Side-chain replacements in a minibinder against a CHK kinase-like protein

The target was a CHK kinase-like domain-containing protein from Sphingobium sp. ba1, possibly a single domain of it. The site was largely helical, mixing aliphatic and aromatic side chains with several acidic ones.

Target sequence: MELHKFKRELLERLGTTERELFAGMVANKKHQATLPQTLLHGDLHIGNTYRMPDFSVGLHDWQLCVKGFALHDVTYIINTALSIAERRRHERELLDYYRDQLIELGVRSPPTLEMLWTEHRRAALWTLYIGWLTCPPESYGWETMAVALLRVSTAVEDHGTLALVRETL

The starting 85-residue minibinder met this site with its second and third helices: RRRRRRLRRLLEEILDEFDDDDDDDDDIFFALAKILIRELIKSTKDGNPEDYMFILDLAIFFSFFSPKEIKKALEEMLEILDEED

Predicted starting complex, target first:
């Protein structure tokens, strides 16, 4: 099966379109402007030099242009580095670990675990759209792309990511 | 440089997760996820975007290769670091 046919079937399974996902990315950016600075990068000094990728330029620019919003990238790690079963088993614990690391680095008012959970669920949209749907087929090969897309799509389903994002469209 | 020594220590720490007699792949990847999260936040604090992006590249790499393939690649990376001295 060709890779972009697989991507289309995943969008049908999720009940969404590329157009809706792009609108969701814009809405998530607006939502993030309302969040406490400690959730973004307020007490951490990097990130000002790397921003949300320009959606017109592709995956490798996403990897280089991370806005200092580490939770997106923590969510990226959780949704792609673990099998689906391992993610389901440990993802709350990994968010707790992330919160512990913020405290160790001197963040005084870290986000609550409930805020982190909600924003982790929302952030799966970045992982899906920026991380893998727009990735050229030749970047990682067929098996790698298919596994990543399946892992992230399942995370989007598990977390009700589209329902959260649709509330802010 | 100091960045090379930091990278070497990171790769050695990651490789230590593969030397345990426990062959449960899920335990290995859970431990790796913790290491990556810690280093991602540390790179944010240290103001080093190249290290930050490298951590993300490792997360992608770990997502799609077996523990055996990852171990071999990390050993090759360490050899390259030694040759660049």
């Amino acid at each position: 099966m060709e890779l972009h046919k697989f991507k289309r079937e995943l969008l049908e399974r999720l009940g969404t379109t590329e157009r809706e996902l792009f609108a969701g990315m814009v809405a998530n950016k607006k939502h993030q402007a309302t969040l406490p600075q400690t959730l973004l990068h307020g007490d951490l000094h990097i990130g000002n030099t790397y921003r949300m990728p320009d959606f017109s330029v592709g995956l490798h620019d996403w990897q280089l242009c991370v806005k200092g919003f580490a939770l997106h990238d923590v969510t990226y790690i959780i949704n792609t580095a673990l099998s689906i079963a391992e993610r389901r088993r440990h993802e709350r614990e990994l968010l707790d670990y992330y919160r512990d690391q913020l405290i160790e680095l001197g963040v005084r008012s870290p986000p609550t675990l409930e805020m982190l959970w909600t924003e982790h669920r929302r952030a799966a949209l970045w992982t899906l759209y920026i991380g893998w749907l727009t990735c050229p087929p030749e970047s990682y090969g067929w098996e790698t792309m298919a596994v990543a897309l399946l892992r992230v799509s399942t995370a989007v389903e598990d977390h009700g990511t589209l329902a959260l994002v649709r509330e802010t469209l | 440089r100091r960045r090379r020594r930091r990278l070497r220590r990171l790769l050695e720490e990651i490789l230590d997760e593969f030397d345990d007699d426990d062959d449960d792949d899920d335990d290995i990847f859970f431990a790796l996820a913790k290491i990556l999260i810690r280093e991602l936040i540390k790179s944010t604090k240290d103001g080093n975007p190249e290290d930050y992006m490298f951590i993300l590249d490792l997360a992608i790499f770990f997502s799609f290769f077996s523990p055996k393939e990852i171990k071999k690649a990390l050993e090759e990376m360490l050899e390259i670091l030694d040759e660049e001295d």

Every structure and every statement about binding came from prediction, with nothing measured.

The first mutant carried lysine in place of Ile37, which lay on helix 2 against target Val74, Leu94, Tyr97 and Tyr98. It was predicted to engage the target far less tightly than the starting design, the initial incumbent. No reliable pose emerged, probably because burying a charge in this hydrophobic patch is costly.

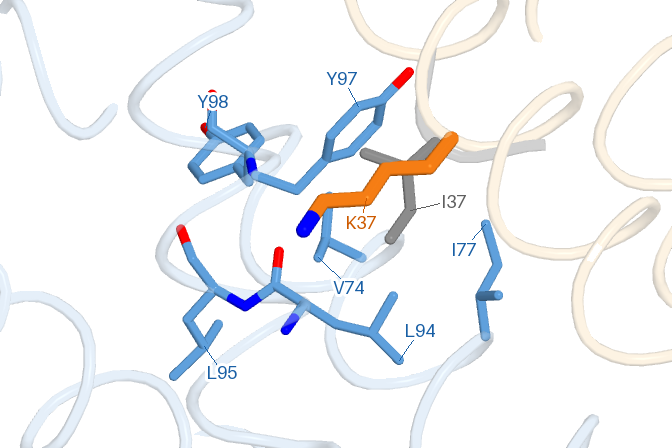
Lysine (orange) in place of Ile37 (gray), overlaid on the earlier pose, with target residues including Val74, Leu94, Tyr97 and Tyr98 in blue. Throughout, dashed lines are the polar contacts of just the one model drawn; only those that persist from model to model count as bonds in the text.

Alanine was next put in place of Asp27, a helix 2 residue that grazed target Glu86. Applied to the incumbent, this was computed to be about binding-neutral. The alanine held no lasting contact, suggesting a peripheral position.

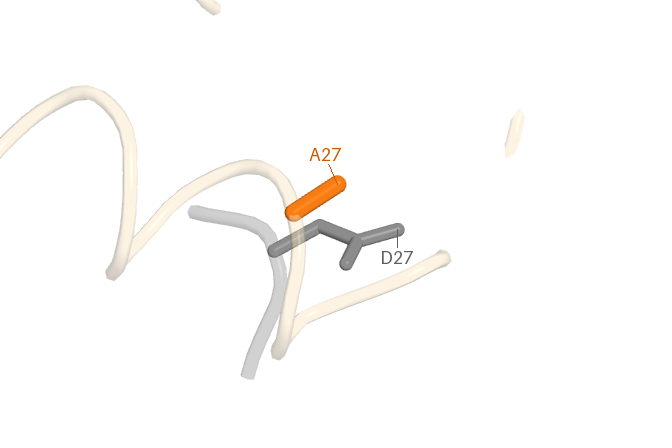
Alanine in place of Asp27, with no target residue near enough to draw.

Another mutant combined alanine in place of Leu40, which touched target Asp73, with lysine in place of Ile41, which touched target Tyr98, Gln101 and Leu105. Predicted affinity fell steeply. The binder could not be placed with confidence; lost packing, a buried charge or both may have been responsible.

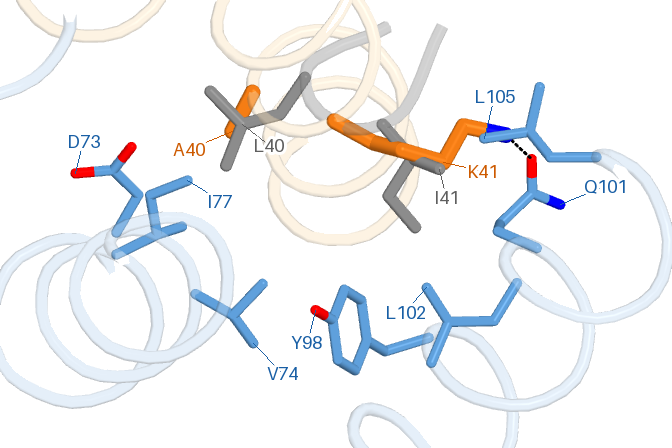
Alanine in place of Leu40 and lysine in place of Ile41, near target Asp73, Tyr98, Gln101 and Leu105.

Isoleucine in place of Phe30, which rested on target His90, Glu93 and Leu94, came with glutamate in place of Pro49, a helix 3 neighbor of target Tyr50. Introducing the pair raised predicted affinity, and both were carried forward. Ile30 met target Leu82 and His90, Glu49 skimmed target Ile46, and binder Lys34 gained a salt bridge to target Glu93. Removing the ring may have made room for that bridge, though neither replacement was tested alone.

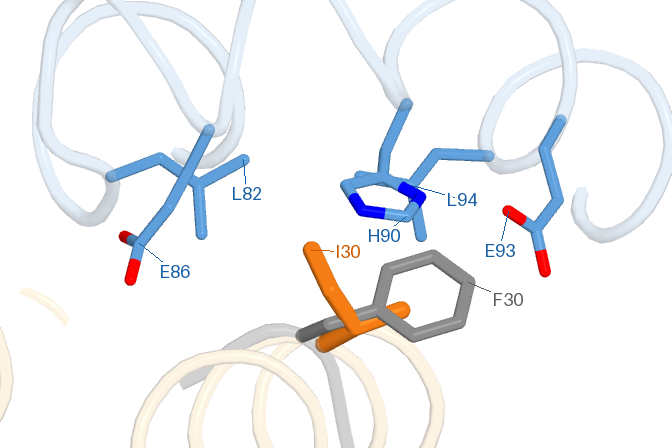
Isoleucine in place of Phe30, near target Leu82, His90, Glu93 and Leu94.

On helix 3, leucine went in place of both Ala59, which grazed target Ile77 and Ala81, and Phe64, which covered target Thr144, Val147 and Ala148. This mutant was expected to lose affinity. Leu59 packed against target Tyr76, Ile77 and Ala81, but Leu64 kept only Thr144, and binder Ser63 lost its hydrogen bond to the target's Thr80 backbone. Bulk at position 59 may have shifted the helix.

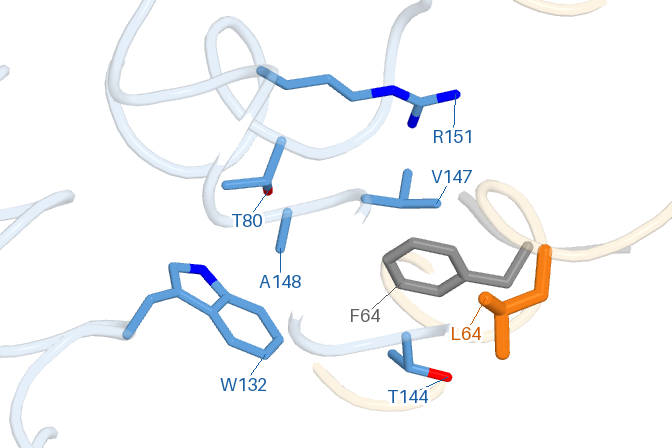
Leucine in place of Phe64, near target Thr144, Val147 and Ala148.

Arginine in place of Glu49, which skimmed target Ile46, was paired with phenylalanine in place of Leu56, which lay against target Asp73. With these made, the binder was predicted to bind about equally well, and the incumbent stayed. Arg49 found no stable partner. Phe56 added target Tyr76 while binder Ile60 lost it, perhaps an even exchange.

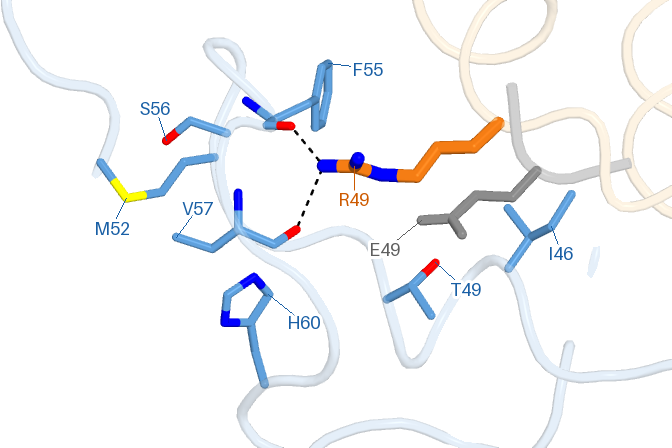
Arginine in place of Glu49, near target Ile46, Thr49 and Phe55.

Alanine was tried in place of Gly47, a loop residue in faint contact with target Leu44. The modelled binder engaged the target about as tightly as the incumbent. Ala47 made no persistent contact, so this position apparently contributed little.

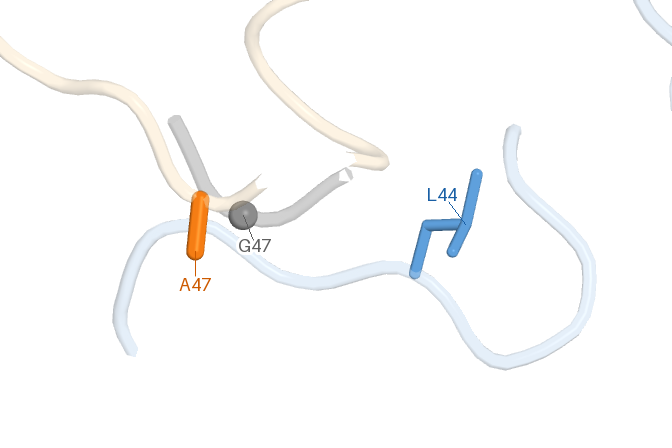
Alanine in place of Gly47, near target Leu44.

Arginine then went in place of Tyr52, which hydrogen-bonded to and leaned on target Asp73 from helix 3. The replacement favored predicted binding and entered the incumbent. Arg52 kept the packing and formed a salt bridge with Asp73, suggesting that this carboxylate was better served by a positive charge than by a neutral hydroxyl.

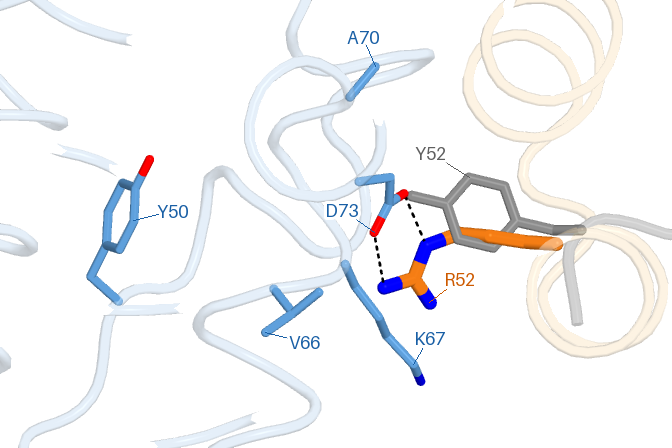
Arginine in place of Tyr52, near target Lys67, Ala70 and Asp73.

Valine in place of Ile30, which touched target Leu82 and His90, accompanied leucine in place of Thr44, then against target Ala70. Computed affinity stayed roughly level, and neither was kept. Val30 retained only His90, and the new leucine still met Ala70. Added packing by binder Leu36 and Leu40 may have offset the loss.

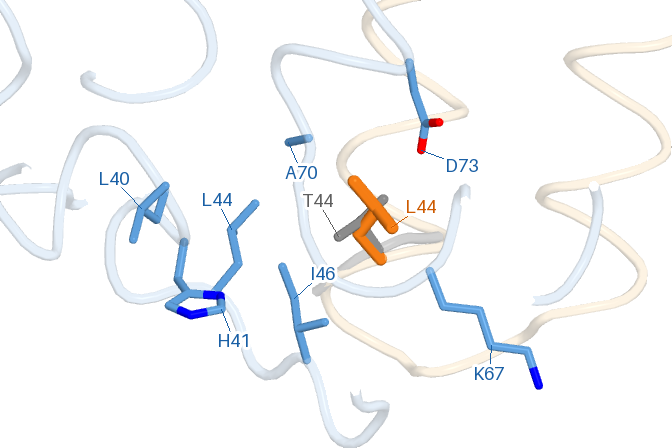
Leucine in place of Thr44, near target Leu44, Ile46 and Ala70.

The next mutant had leucine in place of Ile41, still against target Tyr98, Gln101 and Leu105, and aspartate in place of Leu56, then spanning target Asp73, Tyr76 and Ile77. Introducing them greatly lowered predicted affinity. Leu41 preserved its contacts and added target Leu102, whereas Asp56 gave up its packing and set a negative charge beside Asp73, making it the likelier cause.

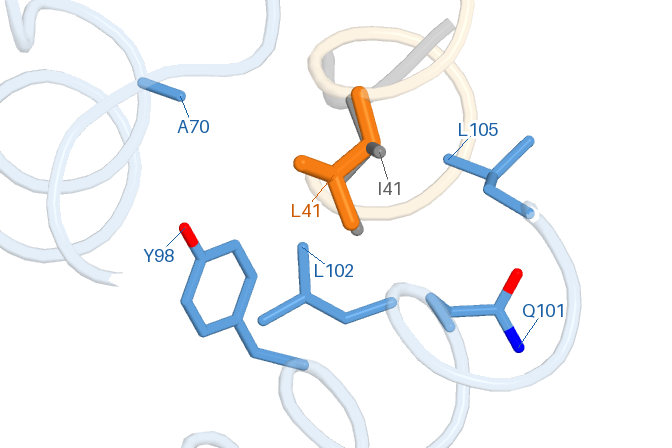
Leucine in place of Ile41, near target Tyr98, Gln101, Leu102 and Leu105.

Proline in place of the same Leu56 was combined with asparagine in place of Asp57, which hydrogen-bonded to target Tyr140. The mutant was predicted to lose affinity. Asn57 kept the bond, but Pro56 reached only target Tyr76, and binder Ile60 parted from Tyr140. Proline's reduced packing and tendency to disturb helices offered a plausible explanation.

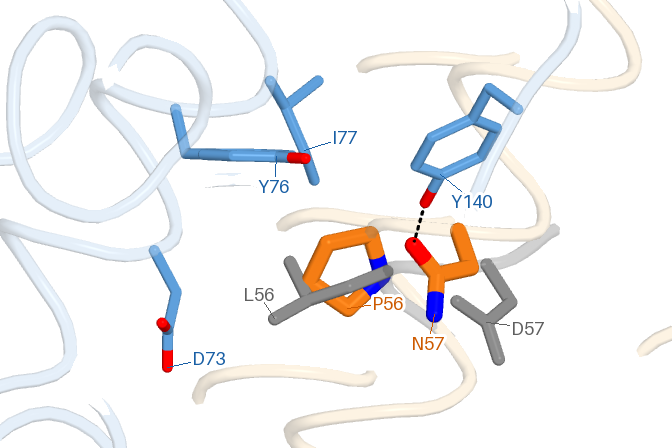
Proline in place of Leu56 and asparagine in place of Asp57, near target Asp73, Tyr76, Ile77 and Tyr140.

Methionine in place of Lys45, which scarcely reached target Leu105, came with alanine in place of Phe64, then on target Thr144 and Val147. With both made, the binder was expected to bind better, and it became the incumbent. Met45 settled against Leu105, Ala64 kept Thr144, and binder Leu36 and Leu40 gained target Ile77 and Val74, respectively. New hydrophobic contact, closer seating without the ring, or both could have helped.

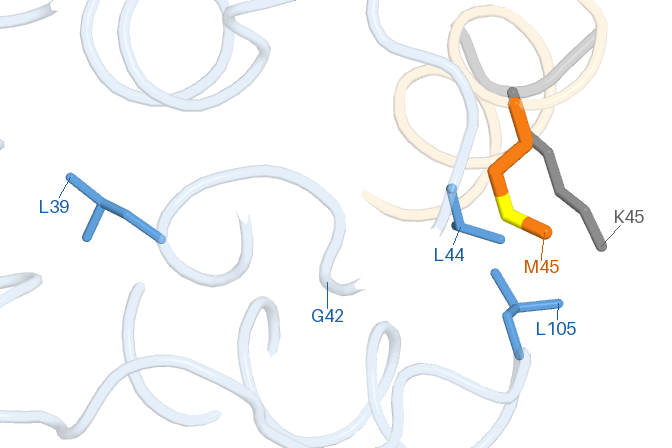
Methionine in place of Lys45, near target Leu39, Leu44 and Leu105.

Valine went in place of Lys34, which bridged to target Glu93 and lay along Leu94 and Tyr97, together with methionine in place of Glu49, then grazing target Gln63 and Lys67. This binder was computed to engage the target far less tightly than the incumbent. Val34 kept only Tyr97, and Met49 had no consistent partner. Losing the lysine's salt bridge and reach probably mattered most.

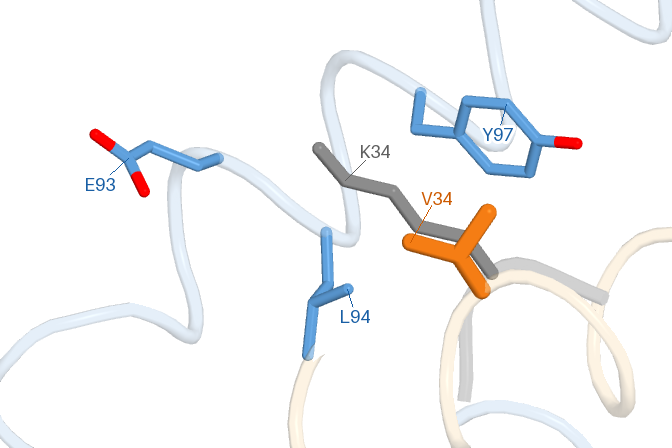
Valine in place of Lys34, near target Glu93, Leu94 and Tyr97.

Glycine was put in place of both Ala59 and Ala64, which touched target Ile77 and Thr144, respectively. Applied to the incumbent, the pair disfavored predicted binding. Gly59 only brushed the target and Gly64 held no contact. The missing methyl groups likely cost both packing and helix stability.

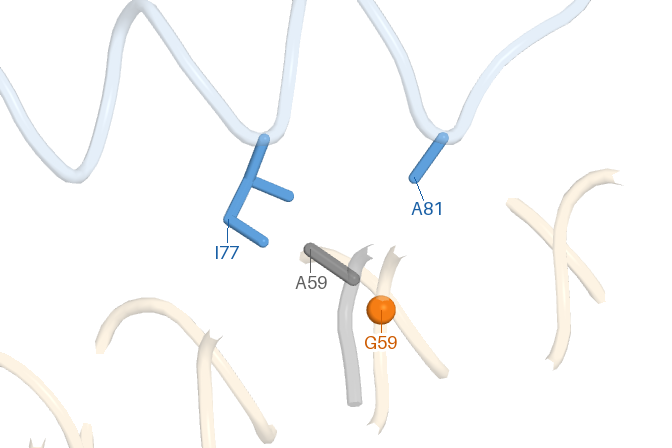
Glycine in place of Ala59, near target Ile77 and Ala81.

On helix 2, valine was tried in place of Ala33, which touched target Leu94. Predicted affinity rose, and the mutant became the incumbent. Val33 reached target Ile77 and Leu82 as well, apparently filling spare hydrophobic space. Binder Arg38 also gained a hydrogen bond to target Gln101 and a salt bridge to Glu104.

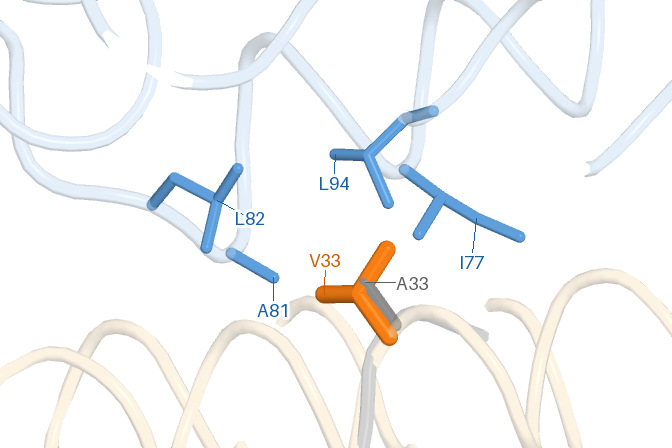
Valine in place of Ala33, near target Ile77, Ala81, Leu82 and Leu94.

Tryptophan in place of Lys42, which lay on target Leu105, was joined by phenylalanine in place of Ala64, which lay on target Thr144. Introducing them lowered computed affinity. Trp42 kept Leu105 and Phe64 added target Val147, but binder Ile30 and Val33 both lost target Leu82, and Val33 also lost Ile77. The added bulk may have tilted the binder away from that patch.

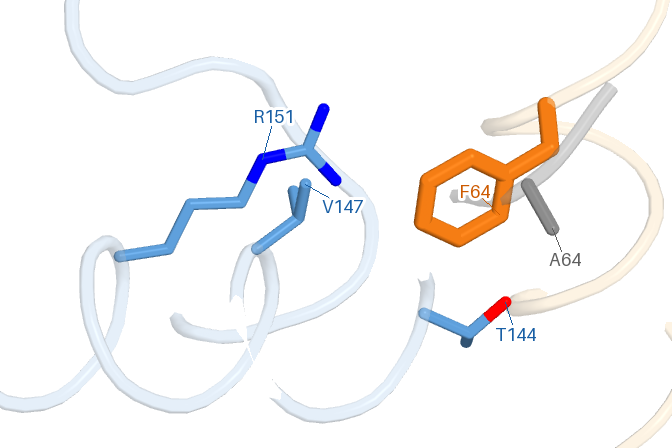
Phenylalanine in place of Ala64, near target Thr144, Val147 and Arg151.

Methionine went in place of Leu40, which rested against target Asp73 and Val74. This mutant was expected to keep roughly the incumbent's affinity and was not adopted. Met40 traded Val74 for target Ile77, which binder Leu56 lost, so packing seemed merely redistributed.

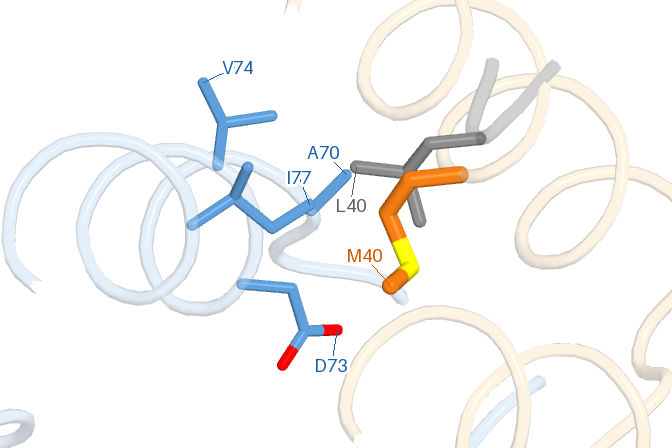
Methionine in place of Leu40, near target Ala70, Asp73, Val74 and Ile77.

Glutamate was put in place of Asp26, by then only lightly touching target Glu86 and Arg89. With this made, the binder was predicted to bind about equally well, and the incumbent stood. Glu26 just brushed Glu86, consistent with a position at the rim.

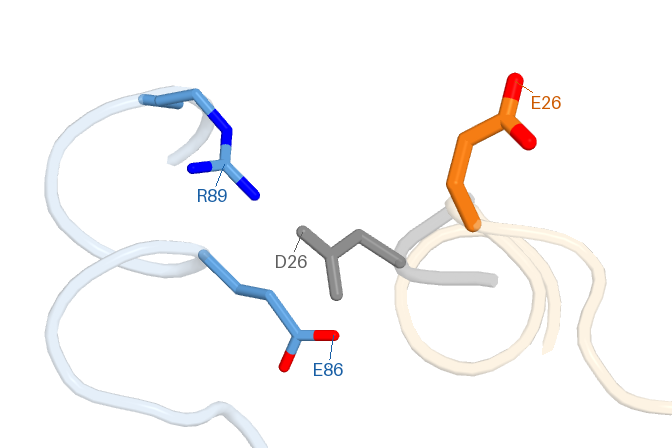
Glutamate in place of Asp26, near target Glu86 and Arg89.

The best design overall was the mutant that introduced Val33, which also carried Ile30, Met45, Glu49, Arg52 and Ala64. It had a confidently modelled interface and was predicted to bind far better than the start.

Its sequence was: RRRRRRLRRLLEEILDEFDDDDDDDDDIFIALVKILIRELIKSTMDGNEEDRMFILDLAIFFSAFSPKEIKKALEEMLEILDEED

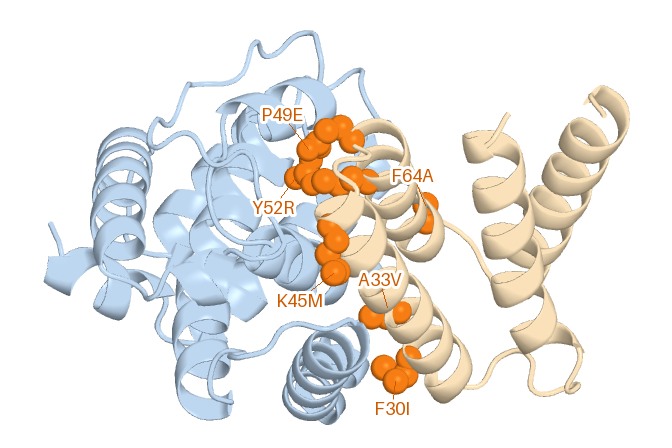
The final complex, with the target pale blue, the binder pale orange and side chains differing from the start as orange spheres.

Taken together, the predictions favored an aliphatic face on binder helix 2, with Ile30 and Val33 near target Leu82 and Leu94, Ile37 among target Val74, Leu94, Tyr97 and Tyr98, leucine or methionine at position 40, and Ile41 and Met45 against target Leu105. They also favored positive charges opposite the target's acids, with Arg52 at Asp73, Lys34 at Glu93 and, on structural evidence alone, Arg38 at Glu104. On helix 3, hydrophobic Leu56 and Ile60 covered the surface around target Tyr76, and alanine appeared to suit positions 59 and 64, although both were varied only in double mutants.

The predictions disfavored lysine at binder position 37 and, judging from paired replacements, charge at 41, aspartate or proline at 56, loss of Lys34, and either glycine or added bulk at 59 and 64. The replacements tried at binder positions 26, 27 and 47 made little predicted difference.